Student: The target is an MD-2-related lipid-recognition domain-containing protein from Rhipicephalinae ticks: MYDTDSLPPKHENPDDDVITVSDLKIYNAVVGGQMSLEYTMDVTEEIEDGPLAVFEMSSAYVGLPCFEDNFGSCTYRMCEGTSDVEKQIGAPWNNECPIPPGTYHSYLNVTIPSMADLYIEESRLYVEVEYSNSEEYLGCVEFGATVEGA

The starting minibinder is: GIYYINLNKEEMKIMADKIEELVEKGIIPVLPKTRKVILKILEELKKKENVEIKITEEEEGIILKFKPIDEKGKELPFLRLPKEAVKKLFQ

The predicted pose of the binder on its target:
């Protein structure tokens, strides 16, 4: 039975995320090689303009910087991005906003630069991606990878 | 919990010197390759006039995220400190 005296604020309920990522799989996480991610993204409402995927990568003791907008703690445009990574992120919606609501299957190939090895300890890479639009939270996902050759 | 503190240049130098000592003593048990990275990060932070530090508590330690406040500064990579280091740093 529900309690009508304590309804939560509309935008503070995490189950109302506009973007939800599921079925995330990681392949070939090797320093100096090409790592592949595949995942499903569910979008519950149209996303109009300027959505960003904000990556935060870290290992045991230190966060990784952004390496030339291709790997690490980088911010990527989800629409109209011009980098190789940005184009891959935006491919399911033709790299164009608005992004219609729907279920999208995404694939991302990124090179792990050799310099990233300086930051990676215990063969562990932790990744958090926050999706936002004009500083408005849309969703997030966290995952880890074991990185070989680190 | 999440805490914010602001350090001026002198205060940042004191904190950075303490972290460097914890690395040297092995209380923050980084490999030699990562030690150089951490020392470089700390040297850059010592040059900033003001730094905001976001302190996030974890089950096994804390995360320190550094954000220089001046117009020329960029947010720098963050550091994770294990429990043993936290005790020494804030003692």
């Amino acid at each position: 039975m529900y309690d009508t005296d304590s309804l939560p604020p509309k935008h503070e309920n995490p189950d109302d995320d506009v973007i939800t990522v599921s079925d995330l799989k990681i392949y070939n996480a090797v320093v100096g090689g090409q790592m592949s991610l595949e995942y499903t993204m569910d979008v519950t409402e149209e996303i109009e303009d300027g959505p960003l995927a904000v990556f935060e990568m870290s290992s045991a003791y230190v966060g990784l910087p952004c390496f030339e907008d291709n790997f690490g703690s980088c911010t990527y445009r989800m629409c109209e991005g011009t980098s190789d990574v940005e184009k891959q992120i935006g491919a399911p919606w033709n790299n164009e906003c608005p992004i219609p609501p729907g279920t999208y299957h995404s694939y991302l190939n990124v090179t792990i630069p050799s310099m990233a090895d300086l930051y990676i300890e215990e063969s562990r890479l932790y990744v958090e991606v926050e999706y936002s639009n004009s500083e408005e939270y849309l969703g997030c996902v966290e995952f880890g990878a074991t990185v070989e050759g680190a | 919990g999440i805490y914010y503190i602001n350090l001026n240049k002198e205060e940042m130098k004191i904190m950075a010197d303490k972290i460097e000592e914890l690395v040297e003593k092995g209380i923050i048990p980084v490999l030699p390759k990562t030690r150089k990275v951490i020392l470089k990060i700390l040297e850059e932070l010592k040059k900033k006039e003001n730094v905001e530090i976001k302190i996030t508590e974890e089950e096994e330690g804390i995360i320190l995220k550094f954000k220089p406040i001046d117009e020329k500064g960029k947010e720098l990579p963050f550091l994770r400190l294990p429990k043993e280091a936290v005790k020494k740093l804030f003692q």

Tutor: Every structure and binding outcome here is computed, not measured.

Student: Binder Pro29 touches target Tyr61, and binder Arg80 grips target Ser58 through Tyr61. Is predicted binding gained or reduced with p.Pro29Ile and p.Arg80Asn?

Tutor: Greatly reduced, with no reliable pose. Asparagine may be too short to replace arginine, though either substitution could be responsible.

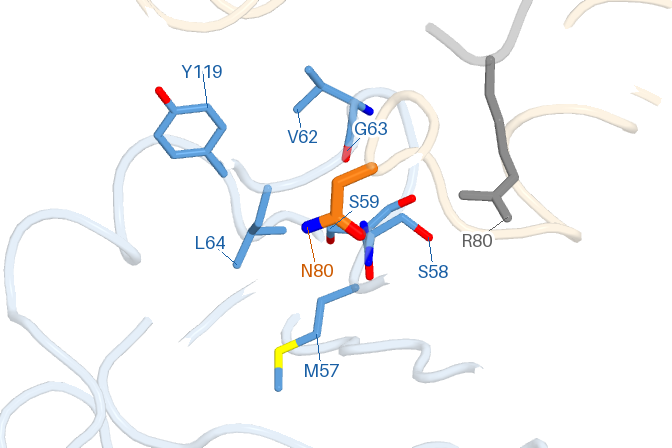
p.Arg80Asn overlaid on the earlier pose near target Ser58 and Ser59, with the old side chain gray, the new orange and target residues blue. Only one of the repeated predictions is pictured each time, with dashes for its possible hydrogen bonds; the discussion ignores those that don't recur across predictions.

Student: Do p.Pro29Met and p.Leu79Met, at residues touching target Tyr61 and Val62 respectively, weaken predicted binding?

Tutor: Yes, severely; no convincing complex forms. Losing proline's rigidity may matter, but neither substitution is tested alone.

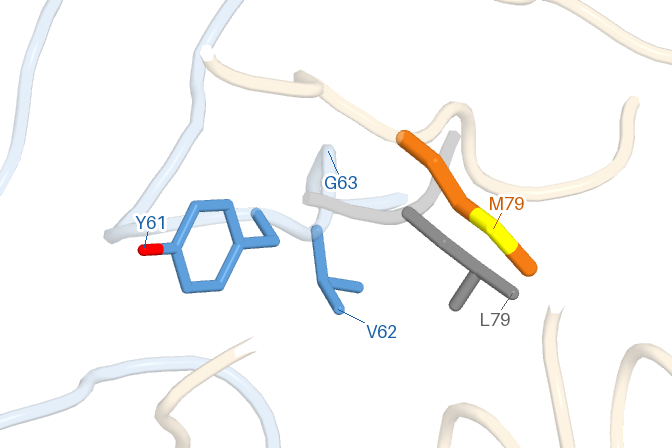
p.Leu79Met beside target Tyr61, Val62 and Gly63.

Student: Should p.Val30Ala and p.Leu31Lys go into affinity maturation? The old residues contact target Tyr61 and Glu121, respectively.

Tutor: Yes; they seem to boost predicted binding, and both are kept. Those contacts persist, while Lys31 pairs with target Asp117 and takes over binder Lys33's hydrogen bonds to the target backbone. Positive charge plausibly suits this acidic loop, though Ala30 may contribute.

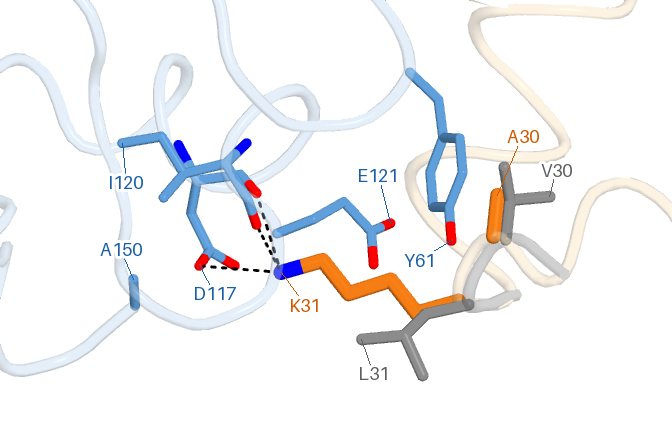
p.Val30Ala and p.Leu31Lys near target Tyr61, Asp117, Ile120 and Glu121.

Student: Binder Lys33 pairs with target Asp117 and touches Leu118; binder Lys54 has no lasting contact. What is predicted for p.Lys33Arg with p.Lys54Arg?

Tutor: Much weaker binding. Arg33 still touches Leu118, but both binder positions 31 and 33 lose their Asp117 salt bridges. Charge alone may not suffice here.

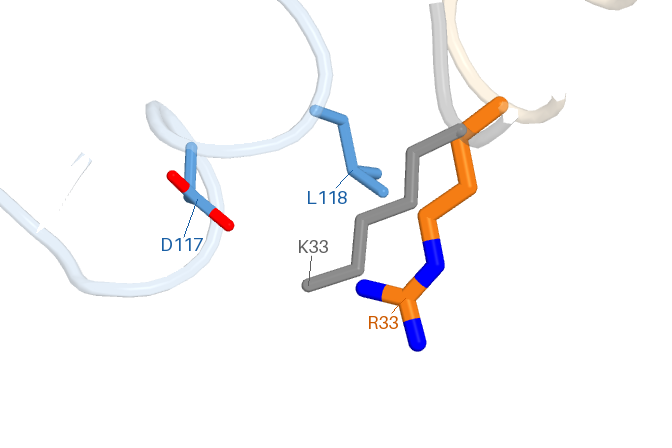
p.Lys33Arg beside target Asp117 and Leu118.

Student: Neither binder Glu57 nor Ile63 holds the target steadily. Do p.Glu57Pro and p.Ile63Lys make a weaker binder?

Tutor: A stronger one is predicted, so both carry forward. Lys63 forms a salt bridge with target Glu56, the likeliest explanation, although Pro57 could help without steady contact.

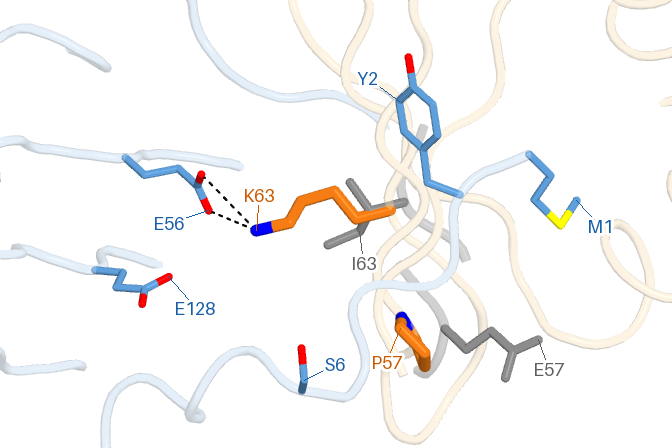
p.Glu57Pro and p.Ile63Lys with target Met1, Tyr2 and Glu56.

Student: Should p.Pro32Glu go forward? That proline begins the binder's second helix and makes no stable target contact.

Tutor: It's optional; predicted binding seems unaffected, and Pro32 stays. Glu32 finds no partner either, and gains and losses elsewhere may cancel.

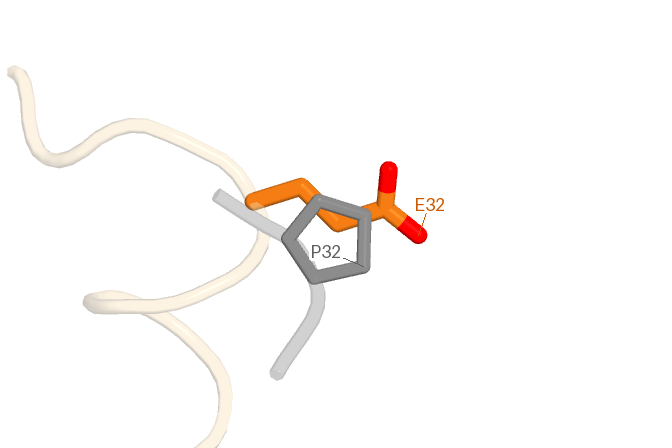
p.Pro32Glu, with no target residue close enough to draw.

Student: Binder Thr34 hydrogen-bonds to target Glu121 and the Leu118 backbone. Is binding gained or reduced with p.Thr34Leu?

Tutor: Reduced, the prediction says. Leucine nestles against target Tyr61, Val62, Tyr119 and Glu121, but the extra packing apparently cannot repay the lost hydrogen bonds.

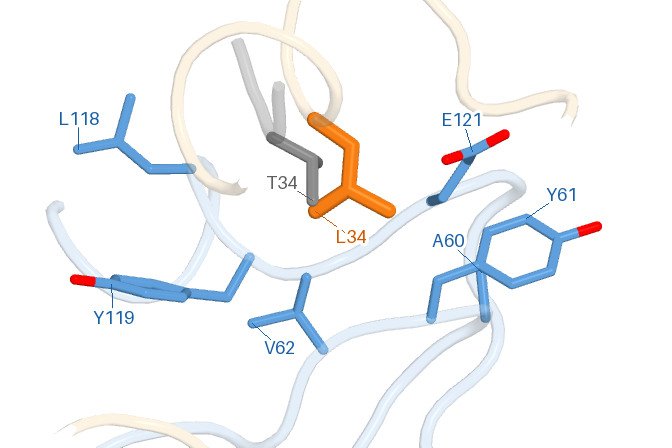
p.Thr34Leu among target Tyr61, Val62, Tyr119 and Glu121.

Student: Binder Ile38 grazes target Tyr61, and Arg80 bonds to its backbone. Do p.Ile38Val and p.Arg80Pro weaken binding?

Tutor: Yes, drastically in the model, which finds no dependable pose. Proline lacks a backbone NH and arginine's reach, making it the likelier cause.

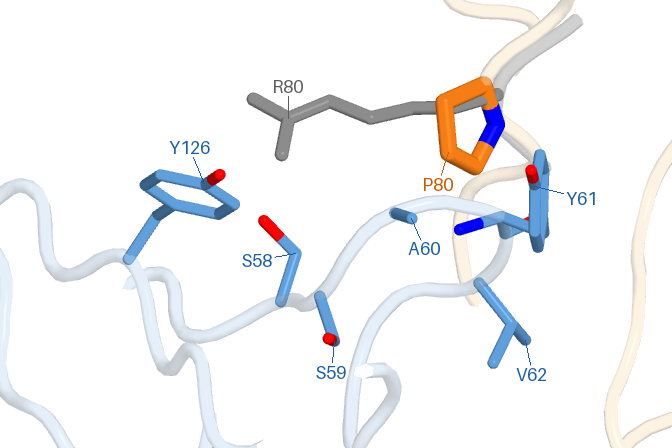
p.Arg80Pro overlaid on the earlier pose near target Ser58, Ser59 and Tyr61.

Student: Binder Lys65 forms a salt bridge with target Glu56. Is p.Lys65Gln worth including?

Tutor: Optional; computed binding is about the same, and Lys65 stays. Glutamine only brushes Glu56, but binder Lys63 may supply enough charge.

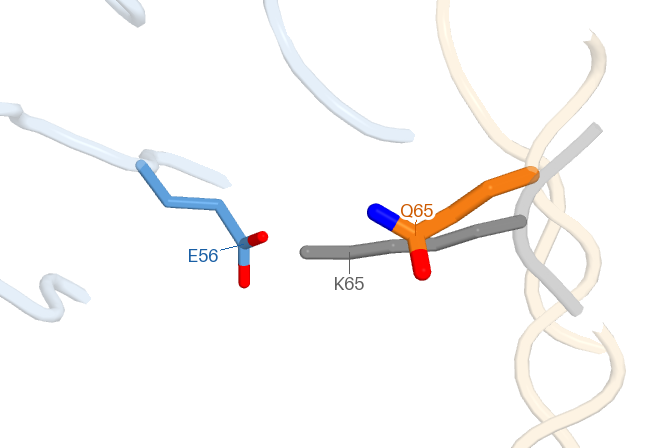
p.Lys65Gln beside target Glu56.

Student: Binder Phe78 lies against target Glu56, Ser58 and Gly63, near Arg80's hydrogen bonds to target Ser58 and Ser59. Gain or loss with p.Phe78Met and p.Arg80Thr?

Tutor: A predicted loss. Met78 preserves phenylalanine's contacts, and Thr80 keeps the backbone pairing with target Tyr61. Both serine bonds disappear, which probably explains the decline.

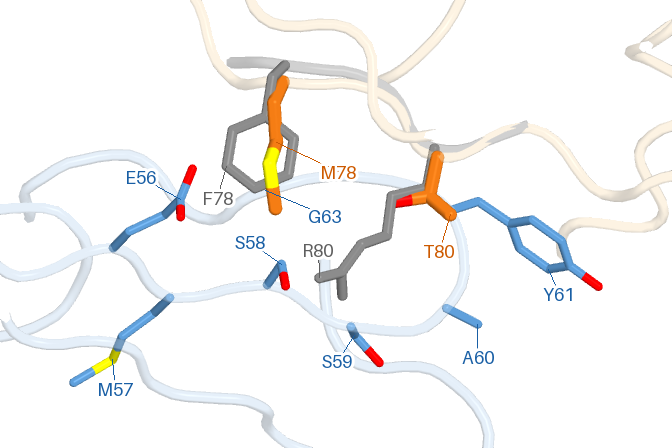
p.Phe78Met and p.Arg80Thr along target Glu56, Ser58, Ser59, Tyr61 and Gly63.

Student: Binder Arg80 and Pro82 both rest on target Tyr61. Might p.Arg80Lys with p.Pro82Met weaken binding?

Tutor: Yes, sharply, and the predicted pose becomes unreliable. Lysine keeps the charge but lacks arginine's branched hydrogen-bonding tip; losing Pro82 could also matter.

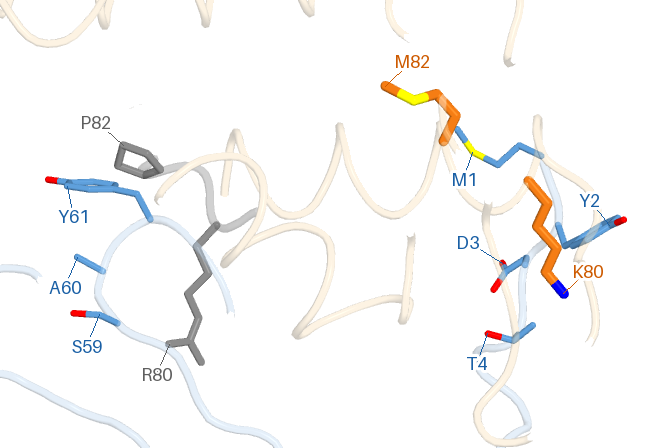
p.Arg80Lys and p.Pro82Met overlaid on the earlier pose near target Met1, Ser59 and Tyr61.

Student: Should p.Tyr3Phe and p.Lys33Gln go forward? Tyr3 touches target Met1, while Lys33 pairs with target Asp117.

Tutor: No; they seem to undermine predicted binding badly. Phe3 still touches Met1. Neutral Gln33 meets target Leu118 and Tyr119 but forfeits the salt bridge, probably the main cost.

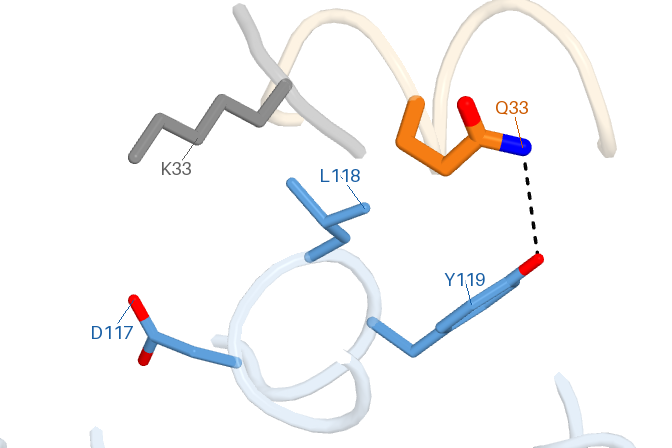
p.Lys33Gln beside target Asp117, Leu118 and Tyr119.

Student: Binder Thr34 still bonds to target Leu118 and Glu121. Is binding gained or reduced with p.Thr34Asn?

Tutor: Gained in the model, making this the best design so far. The pose shifts, and Asn34 hydrogen-bonds to the backbone of target Ser59 and Tyr61, touches Val62, and bonds to Glu121 through its own backbone. Its amide seems to bridge two target loops with bonds that leucine's side chain cannot make.

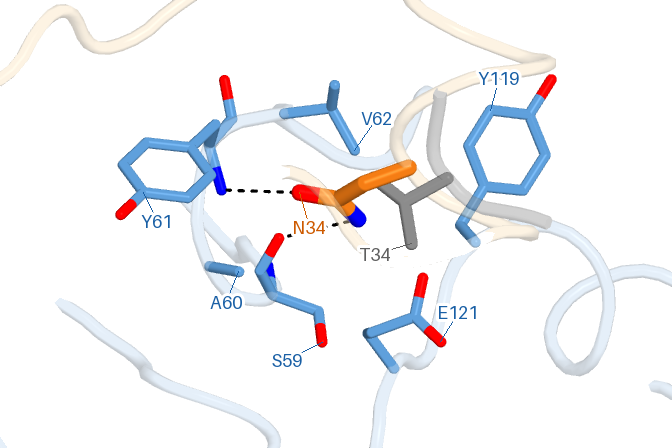
p.Thr34Asn near target Ser59, Tyr61, Val62 and Glu121, with the old binder overlaid on the new pose.

Student: Binder Lys31 now touches target Glu121 and pairs with Glu122; binder Lys48 has no regular partner. Do p.Lys31Gly and p.Lys48Ile weaken binding?

Tutor: They strengthen it in the prediction, and both are kept. Gly31 merely skims Glu121, and Ile48 makes no steady contact, so the contacts don't explain the gain.

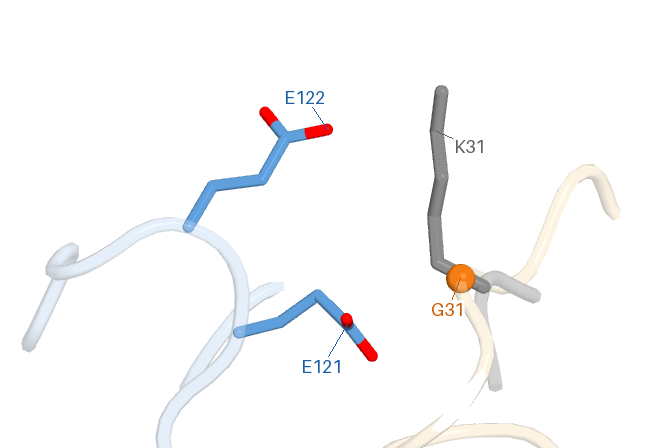
p.Lys31Gly near target Glu121 and Glu122.

Student: Binder Pro57 and Glu60 lightly touch target Leu7 and Met1, respectively. Should p.Pro57Lys and p.Glu60Gln go in?

Tutor: Optional; predicted binding holds level, and neither is adopted. Both faint contacts fade, suggesting they contribute little.

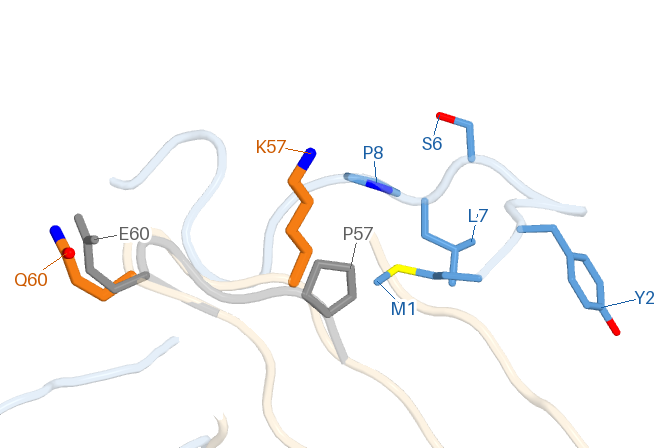
p.Pro57Lys and p.Glu60Gln near target Met1 and Leu7.

Student: Binder Glu59 sits in a loop without lasting target contact. Gain or loss with p.Glu59Asp?

Tutor: Neither; predicted binding is essentially unchanged, and Glu59 stays. Aspartate keeps the charge and likewise has no partner.

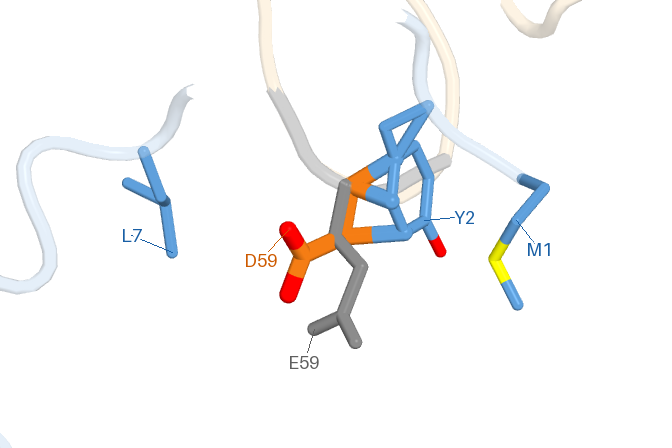
p.Glu59Asp near target Met1, Tyr2 and Leu7.

Student: Binder Lys33 now pairs with target Asp117 and bonds to the Asp117 and Ile120 backbone; binder Leu79 grazes target Tyr61 and Val62. Do p.Lys33Met and p.Leu79Gln weaken binding?

Tutor: Yes, greatly; no trustworthy pose is predicted. Methionine cannot replace lysine's charged, hydrogen-bonding tip, though Gln79 may also hurt.

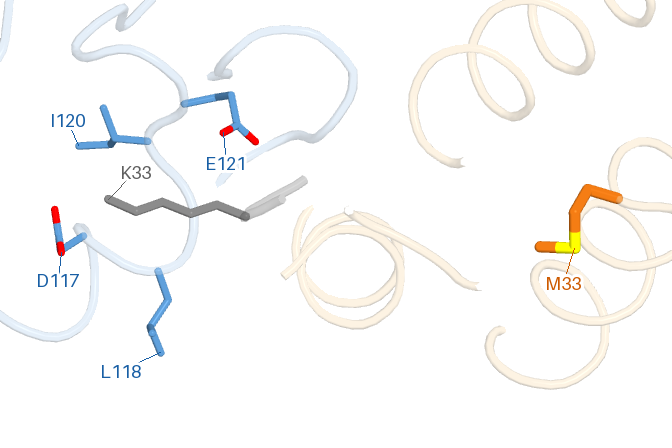
p.Lys33Met overlaid on the earlier pose near target Asp117, Leu118, Ile120 and Glu121.

Student: Which design is best overall?

Tutor: The one carrying p.Val30Ala, p.Leu31Gly, p.Thr34Asn, p.Lys48Ile, p.Glu57Pro and p.Ile63Lys. It has a confidently modelled interface and is predicted to bind far better than the start: GIYYINLNKEEMKIMADKIEELVEKGIIPAGPKNRKVILKILEELKKIENVEIKITPEEEGIKLKFKPIDEKGKELPFLRLPKEAVKKLFQ

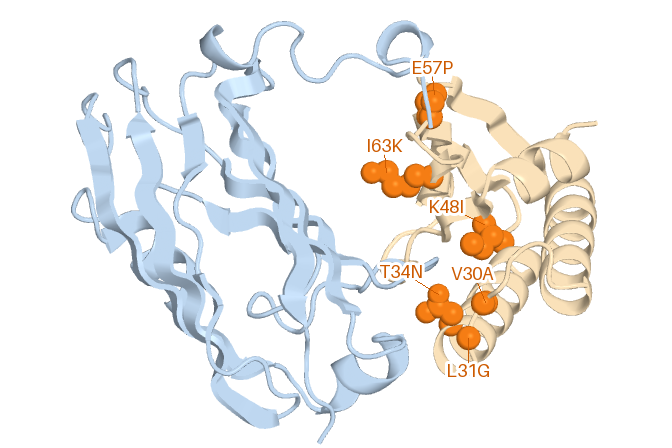
The final complex, target pale blue and binder pale orange, with side chains that differ from the start as orange spheres.

Student: What does this target want from a binder?

Tutor: The predictions favor three polar anchors. Binder Lys33 engages target Asp117 and the nearby backbone. Binder Asn34 bonds to the backbone of target Ser59 and Tyr61. Binder Arg80 reaches target Glu56 and Ser58 while pairing backbones with Tyr61.

Around them, the predictions favor positive charge near target Glu56, from binder Lys63 and Lys65, although the latter seems dispensable. Nonpolar packing completes the interface: binder Ile28, Pro29 and Pro82 on target Tyr61, binder Val37 and Ile38 on target Val62, and binder Phe78 against target Ser58 and Gly63.

They disfavor leucine at binder position 34 and replacing Lys33 or Arg80, even with the same charge. Replacing binder Pro29 or Leu79 also looks risky. Except at position 34, these warnings rest on paired substitutions, so each residue's share remains uncertain.